Student: How does a nanobody grip a mostly helical surface where acidic and polar side chains lie among alanines and larger hydrophobic groups? That is the problem posed by this site on a COQ9 C-terminal domain-containing protein from Pseudomonadota.

The target sequence is: MIDETKAALIDALAQNAGFDGWTVKSLRMAFSALGQDPSEAELEFPGGRAEMIAAYFTLGDERMIAARRGQMAESGLTARVRAAVAERLALMDGEKEAVRRAMAWLVLPGNAPRLAKIIARMADAVWFAAGDKSADMSWYSKRAILGAVLSATLFYWLSDSSMDSEKTLAFLDRRLAGVGRIGKLKARLPRLPFPQHA

The starting nanobody is: QVQLQESGGGLVQPGGSLRLSCAASGFTVDRSIMYWVRQAPEKGLEWVSVIVKYSSVAYYADSVKGRFTVSRDNAKNTLYLQMNSLKPEDAAQYYCAKGSRLSKKFEPGVRGQGTQVTVSS

Structure prediction before any mutation:
Amino acid sequence: MIDETKAALIDALAQNAGFDGWTVKSLRMAFSALGQDPSEAELEFPGGRAEMIAAYFTLGDERMIAARRGQMAESGLTARVRAAVAERLALMDGEKEAVRRAMAWLVLPGNAPRLAKIIARMADAVWFAAGDKSADMSWYSKRAILGAVLSATLFYWLSDSSMDSEKTLAFLDRRLAGVGRIGKLKARLPRLPFPQHA
Amino acid sequence: QVQLQESGGGLVQPGGSLRLSCAASGFTVDRSIMYWVRQAPEKGLEWVSVIVKYSSVAYYADSVKGRFTVSRDNAKNTLYLQMNSLKPEDAAQYYCAKGSRLSKKFEPGVRGQGTQVTVSS
Repeated sequence: MIDETKAALIDALAQNAGFDGWTVKSLRMAFSALGQDPSEAELEFPGGRAEMIAAYFTLGDERMIAARRGQMAESGLTARVRAAVAERLALMDGEKEAVRRAMAWLVLPGNAPRLAKIIARMADAVWFAAGDKSADMSWYSKRAILGAVLSATLFYWLSDSSMDSEKTLAFLDRRLAGVGRIGKLKARLPRLPFPQHA
Repeated sequence: QVQLQESGGGLVQPGGSLRLSCAASGFTVDRSIMYWVRQAPEKGLEWVSVIVKYSSVAYYADSVKGRFTVSRDNAKNTLYLQMNSLKPEDAAQYYCAKGSRLSKKFEPGVRGQGTQVTVSS
């Protein structure tokens, strides 16, 4: 759980990162503007750019979960997933350039494990926020399915200039419809006669 | 179409109090980093306070700490600055702003027309 003080730093950092990149400069400016000693910037984020970017996405995941808590008005899991992803994108409103710069760095060779981890954690957060309590899919399958949807949706979102991201949300609906068809097919297959435990 | 309109300024005696309001339209104040700045006749723009997103957590310039409190009313989409124990040096034109960058130097973003605070003995 990211505390309010660190959340304020991450928000100020992200605000600056759209202009100056995910850099120690952007972080030091955030420290100074919030009345904190900028010489402590490296102590707060000793992992540098990688840690700053990871923290930004973690904070967004936590905020999505908090915003969706108790929101079970949607009648099905797919609709609740859609609502959670829509909220997750809305939380990055006004920060698109910062996210674009983060993604541009994360797609470079050598950063694949970092990007995979960010997407997998986001998928976990979306499943949790949607209230998924099913035991019919493994943890790895849940990550893979939604991770693919989230990756595609996020990159689509970066180039979307439509009002309220309506093109991205339509794209998301098409991706989720595909996942639903796969899920219905799996539910109709016979189960193995012995327990399947890790 | 982001718009900000400050109000609540006026004349007050030293030690008095005022509450400034900043009505916002075209965006949600709760989802934005918002701040107050001021400009006195003999000085440039001075950063006064900032309130963070989704929280009541706020930060203040040393010159106003303990005397000023920033807050917002999300239902009215309005930012407030409660100013207590006012001093002659607090006299200025006060602006609320939705900044595009958070730094010690005021970076131009969307701000209102401002509201005048005058402190006289």

Tutor: We can compare each step with the incumbent, the best design so far. Every structure and every gain or loss in binding here is a computational prediction, unconfirmed by experiment. Residues are numbered sequentially along each chain, not by an antibody scheme.

Student: What happens with R101Y+L102F, in CDR3?

Tutor: The pair outperforms the start in silico and becomes the incumbent. Beforehand, binder Arg101 forms a salt bridge with target Asp20 and rests against Phe19 and Met29. Binder Leu102 meets target Ala12 and Ala33, with a backbone hydrogen bond to Asn16. Neither new ring settles into a lasting contact, so the contacts do not explain the gain, and neither mutation can take individual credit.

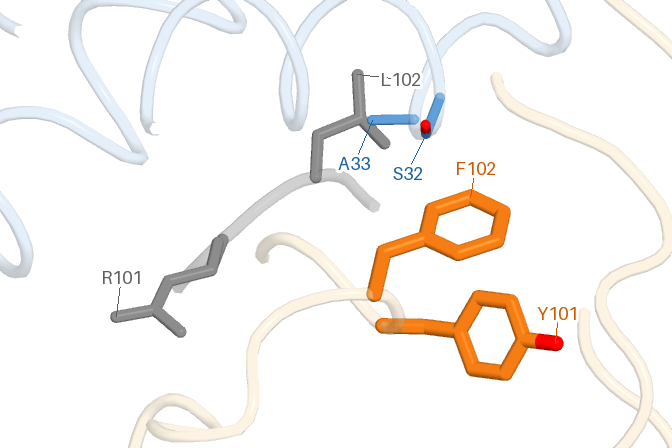
R101Y+L102F near target Ser32 and Ala33, with the old binder overlaid on the new pose, old side chains gray, new ones orange and target residues blue. In every panel, a dashed line is a polar contact in that particular model; only those that persist from model to model count as bonds in the text.

Student: And G99M, in the same loop?

Tutor: It outperforms the incumbent in silico and is kept. Binder Gly99 only grazes target Gln15, whereas methionine lies against Ala12, Gln15 and Ala33. Its flexible, nonpolar chain plausibly suits those small alanines. Hydrogen bonds also appear from binder Tyr59 to target Gln36 and from binder Tyr101 to target Asp20.

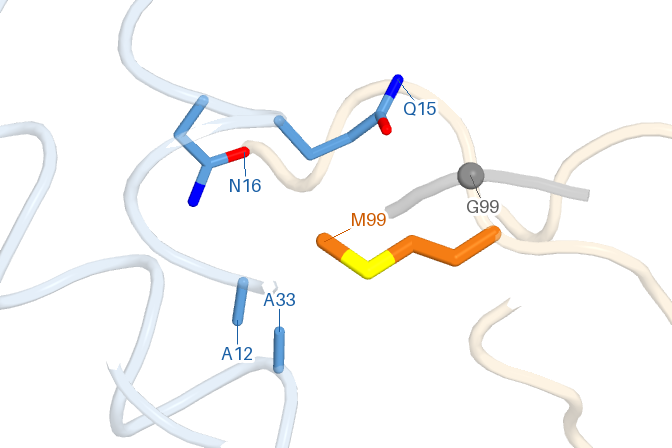
G99M with target Ala12, Gln15, Asn16 and Ala33.

Student: What does Y59G do in CDR2?

Tutor: In silico it underperforms by a wide margin and is dropped. Binder Tyr59 lies against target Leu34 and Gln36, hydrogen bonding to the latter, while glycine merely brushes target Ala33. The binder also shifts, and its Ile33 leaves target Asp11 and Ala12 for Gln15. The ring may help set the nanobody's orientation.

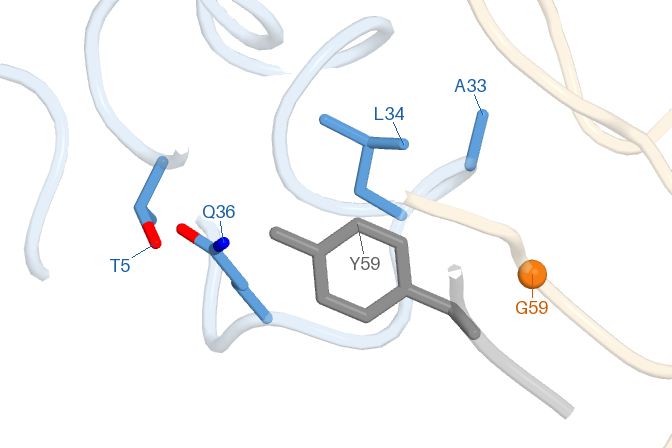
Y59G with target Thr5, Ala33, Leu34 and Gln36.

Student: How about I33F+V57Y, spanning CDR1 and CDR2?

Tutor: This pair underperforms heavily in silico, so the incumbent stays. There, binder Ile33 sits against target Asp11 and Ala12, and binder Val57 against target Glu4. With both enlarged, the complex cannot be modelled reliably. Crowding is possible, but this step cannot assign blame to either mutation.

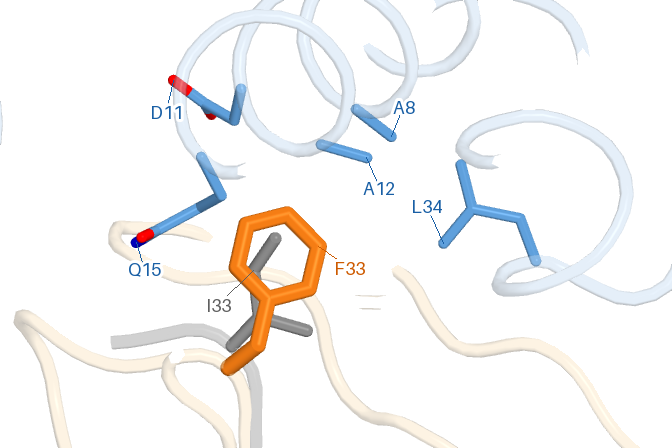
I33F with target Ala8, Asp11, Ala12, Gln15 and Leu34.

Student: What about Y59F, which removes just the hydroxyl?

Tutor: It underperforms in silico, though less than glycine does, and is set aside. Phenylalanine still meets target Leu34 and Gln36 but cannot make the hydrogen bond. The comparison suggests that ring and hydroxyl both contribute.

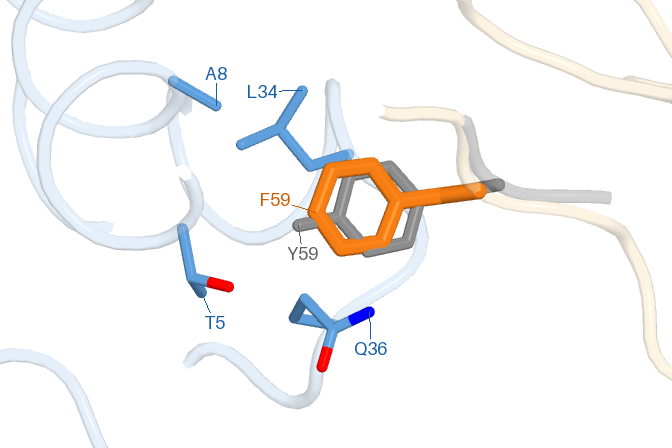
Y59F with target Thr5, Ala8, Leu34 and Gln36.

Student: How does V52A fare in CDR2?

Tutor: Alanine outperforms valine in silico and joins the incumbent. Both touch target Ala8, so perhaps the smaller group fits more comfortably against the helix. The hydrogen bond from binder Tyr59 to target Gln36 disappears, which suggests that this particular bond is dispensable.

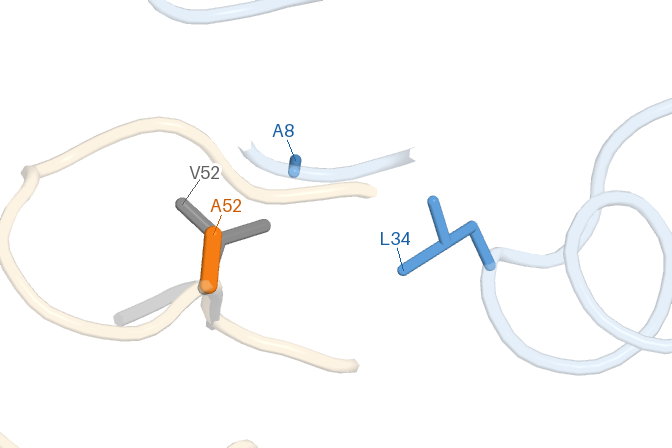
V52A with target Ala8 and Leu34.

Student: And P108G, in CDR3?

Tutor: This step outperforms the incumbent in silico and carries forward. Neither residue has a persistent contact with the target, so the effect is presumably indirect, perhaps through a more flexible loop. Binder Tyr35 switches its hydrogen bond from the backbone of target Ala33 to Gln15. The binder's framework Trp47 takes over that backbone bond and leans on target Leu34. Meanwhile, packing is lost between binder Tyr59 and target Gln36, and between binder Met99 and target Gln15.

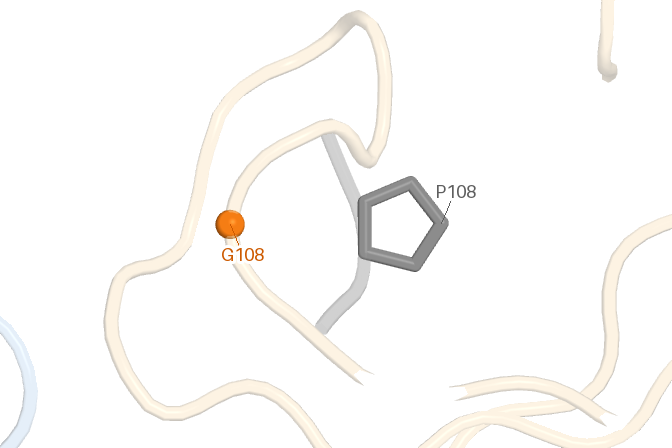
P108G, with the old binder overlaid on the new pose and no target residue near enough to draw.

Student: What does Y59R give?

Tutor: A design that strongly underperforms in silico and is discarded. Arginine keeps tyrosine's contact with target Leu34 and adds packing and a hydrogen bond to Gln36, so the contacts alone do not explain the loss. A flexible, charged chain may be a poor substitute for a ring beside leucine.

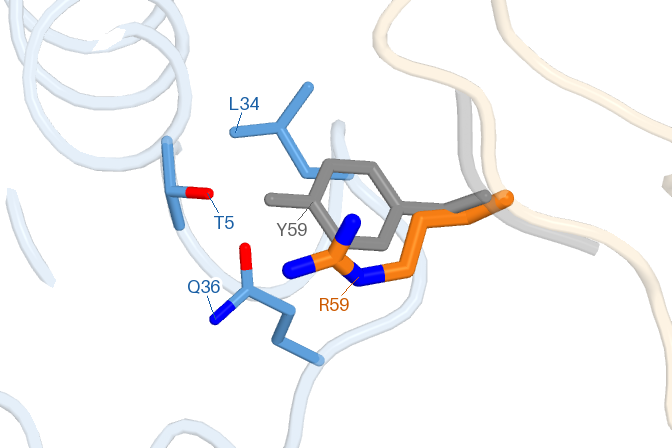
Y59R with target Thr5, Leu34 and Gln36.

Student: And Y59L?

Tutor: Leucine also underperforms sharply in silico, so tyrosine stays. It still touches target Leu34, but binder Tyr35, Ser55 and Phe102 lose their packing against target Ala33, Glu4 and Met29, respectively. Hydrophobicity alone seems insufficient. Of these replacements for Tyr59, the aromatic one costs least.

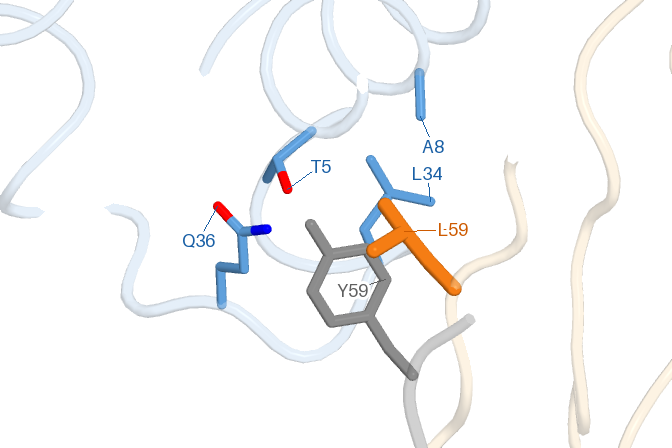
Y59L with target Thr5, Ala8, Leu34 and Gln36.

Student: Back in CDR3, what comes of Y101E?

Tutor: It underperforms severely in silico and is not kept. In the incumbent, binder Tyr101 nestles against target Asn16, Phe19 and Asp20 and hydrogen bonds to that aspartate. Glutamate holds no stable contact. It probably suffers both from lacking the ring and from bringing negative charge toward an acidic residue.

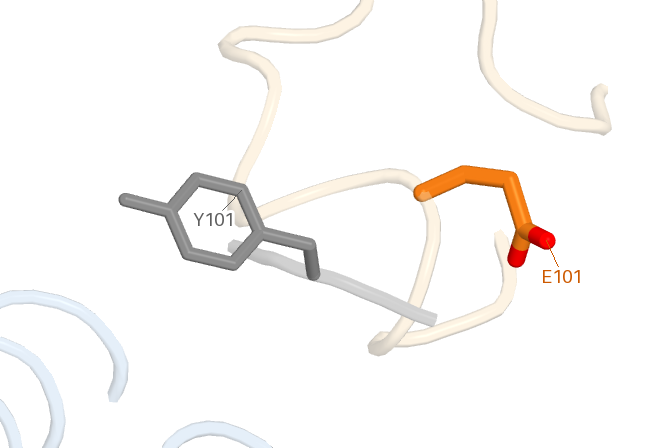
Y101E, with the old binder overlaid on the new pose and no target residue within drawing range.

Student: What about Y54L, in CDR2?

Tutor: It comes out about level in silico, leaving the incumbent in place. Binder Tyr54 contacts target Arg63 and Leu91, while leucine reaches only Arg63. A salt bridge appears between binder Arg31 and target Glu87. Either that compensates, or the ring contributes little here.

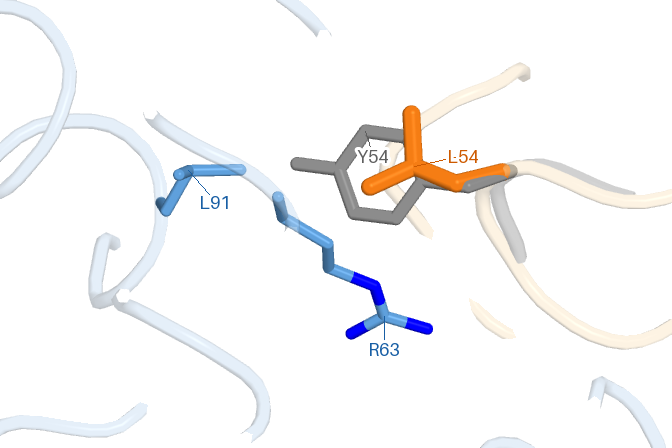
Y54L with target Arg63 and Leu91.

Student: How does I33F do on its own?

Tutor: It underperforms greatly in silico and is rejected. Binder Ile33 fits against target Asp11, Ala12 and Gln15; phenylalanine gives up Gln15 and reaches Ala8 and Leu34. Binder Tyr35 loses its hold on target Gln15 and Ala33, and binder Trp47 loses its bond to the target backbone. The bulkier ring seems to win contacts at its neighbors' expense.

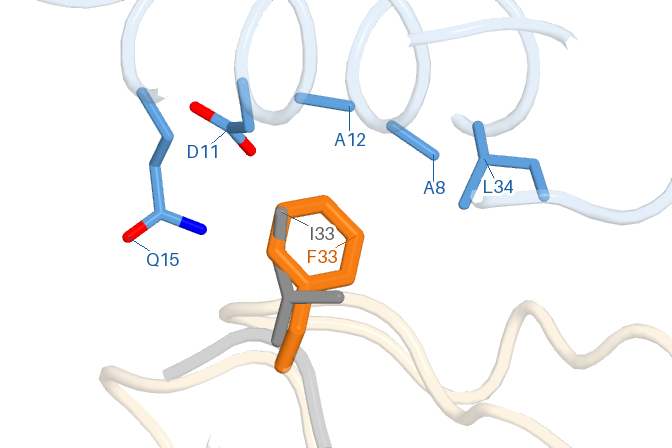
I33F with target Ala8, Asp11, Ala12, Gln15 and Leu34.

Student: And F102I, in CDR3?

Tutor: Isoleucine underperforms in silico, so phenylalanine remains. Binder Phe102 by now covers target Met29, Ser32 and Ala33, and its backbone hydrogen bonds to target Asn16. Isoleucine scarcely reaches Asn16 and Met29, and the hydrogen bonds from binder Tyr35 and Trp47 vanish. A broad ring probably covers this patch better than a short, branched chain.

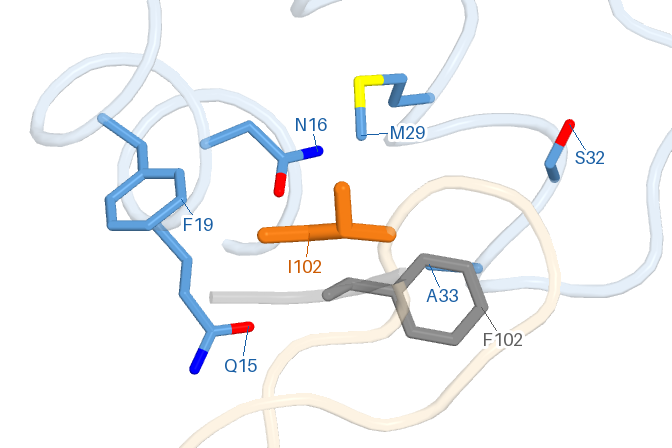
F102I with target Gln15, Asn16, Phe19, Met29, Ser32 and Ala33.

Student: What happens with Y101N?

Tutor: In silico it underperforms by a long way and is dropped. Asparagine keeps tyrosine's contact with target Phe19 but loses Asn16 and Asp20. Hydrogen bonds from binder Tyr35, Trp47 and the Phe102 backbone go too. Since asparagine is neutral, repulsion cannot explain both losses at this position; tyrosine's reach and surface probably matter.

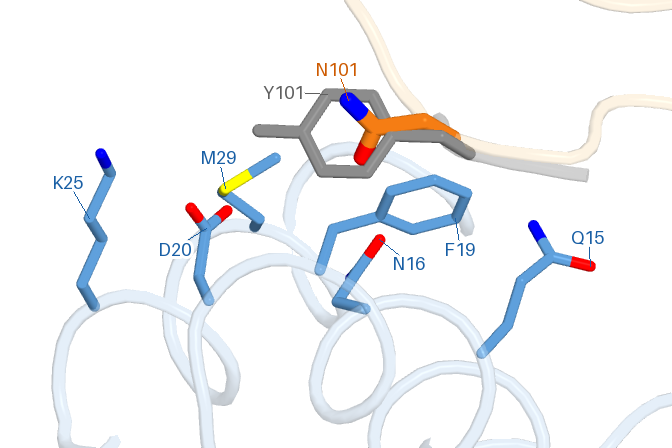
Y101N with target Gln15, Asn16, Phe19, Asp20, Lys25 and Met29.

Student: How about M99P?

Tutor: Proline underperforms methionine in silico and is not adopted. Binder Met99 now only skims target Gln15, whereas the backbones of binder Pro99 and Ser100 hydrogen bond to it. However, binder Tyr35 loses its own bond to that glutamine, and binder Trp47 loses its bond to target Ala33. A stiffer loop may force an unfavorable exchange.

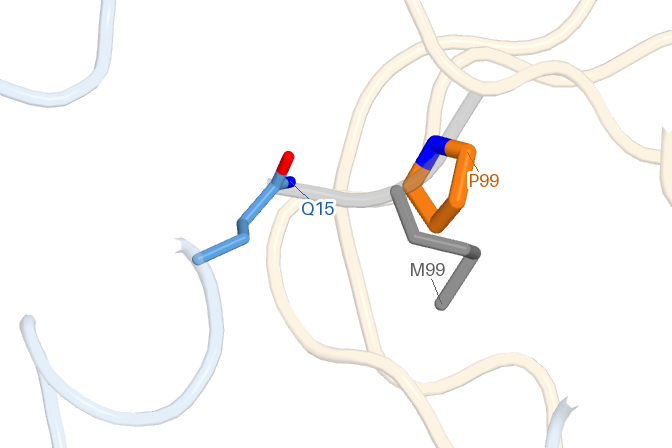
M99P with target Gln15.

Student: What does V57K do in CDR2?

Tutor: It roughly ties in silico, and the incumbent stands. Binder Val57 rests on target Glu4. Lysine instead touches and hydrogen bonds to target Thr5, with no salt bridge to Glu4, and binder Ser55 loses contact with that glutamate. It looks like an even trade.

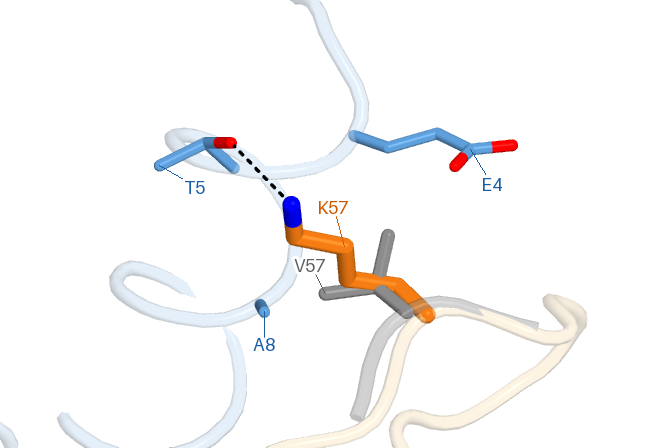
V57K with target Glu4, Thr5 and Ala8.

Student: And V50I, also in CDR2?

Tutor: That mutation underperforms drastically in silico, so valine stays. Both side chains meet target Leu34. With isoleucine, binder Tyr35 loses target Gln15 and Ala33, and binder Trp47 loses its hydrogen bond. New contacts from binder Arg31 to target Glu87 and binder Tyr59 to target Ala8 do not make up for it. One extra methylene may overfill a snug spot.

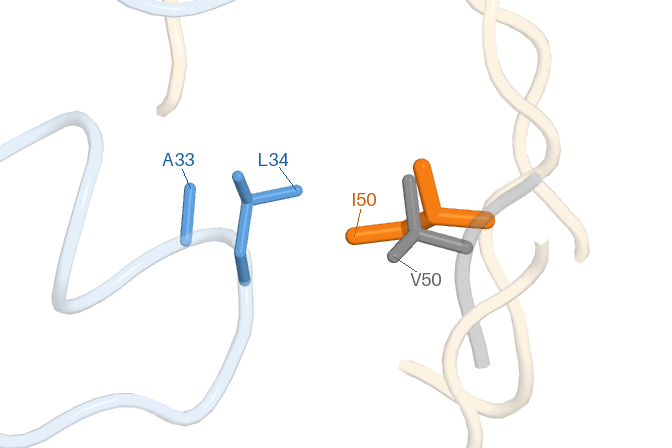
V50I with target Ala33 and Leu34.

Student: Which design is best overall?

Tutor: The one carrying V52A+G99M+R101Y+L102F+P108G. It far outperforms the start in silico, and its interface is predicted with confidence.

Its sequence is: QVQLQESGGGLVQPGGSLRLSCAASGFTVDRSIMYWVRQAPEKGLEWVSVIAKYSSVAYYADSVKGRFTVSRDNAKNTLYLQMNSLKPEDAAQYYCAKMSYFSKKFEGGVRGQGTQVTVSS

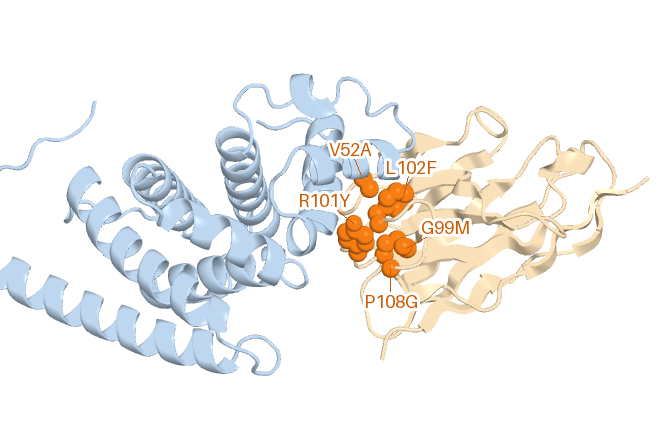
The whole final complex, with the target pale blue, the binder pale orange and the side chains that differ from the start as orange spheres.

Student: So what does this target want from a binder?

Tutor: The predictions favor a close fit around target Ala12, Gln15, Ala33 and Leu34. On the binder, that means moderately sized Ile33 and Val50, a small Ala52 facing target Ala8, and an aromatic ring at 59, preferably tyrosine. Binder Tyr35 and Trp47 supply hydrogen bonds that many underperforming variants lose, although neither position is tested directly.

In CDR3, they favor Tyr101 reaching target Phe19 and Asp20, and Phe102 covering target Met29, Ser32 and Ala33. Binder Met99 and Gly108 are preferred too, despite little or no final contact, possibly for their effect on loop shape. Binder Lys53 pairs with target Asp11 and Glu95 but is never varied, while binder positions 54 and 57 tolerate leucine and lysine, respectively.

The predictions argue against extra bulk at binder positions 33 and 50, proline at 99, and giving up the rings at 59, 101 or 102. A new contact does little for predicted binding when it disturbs the fit around it.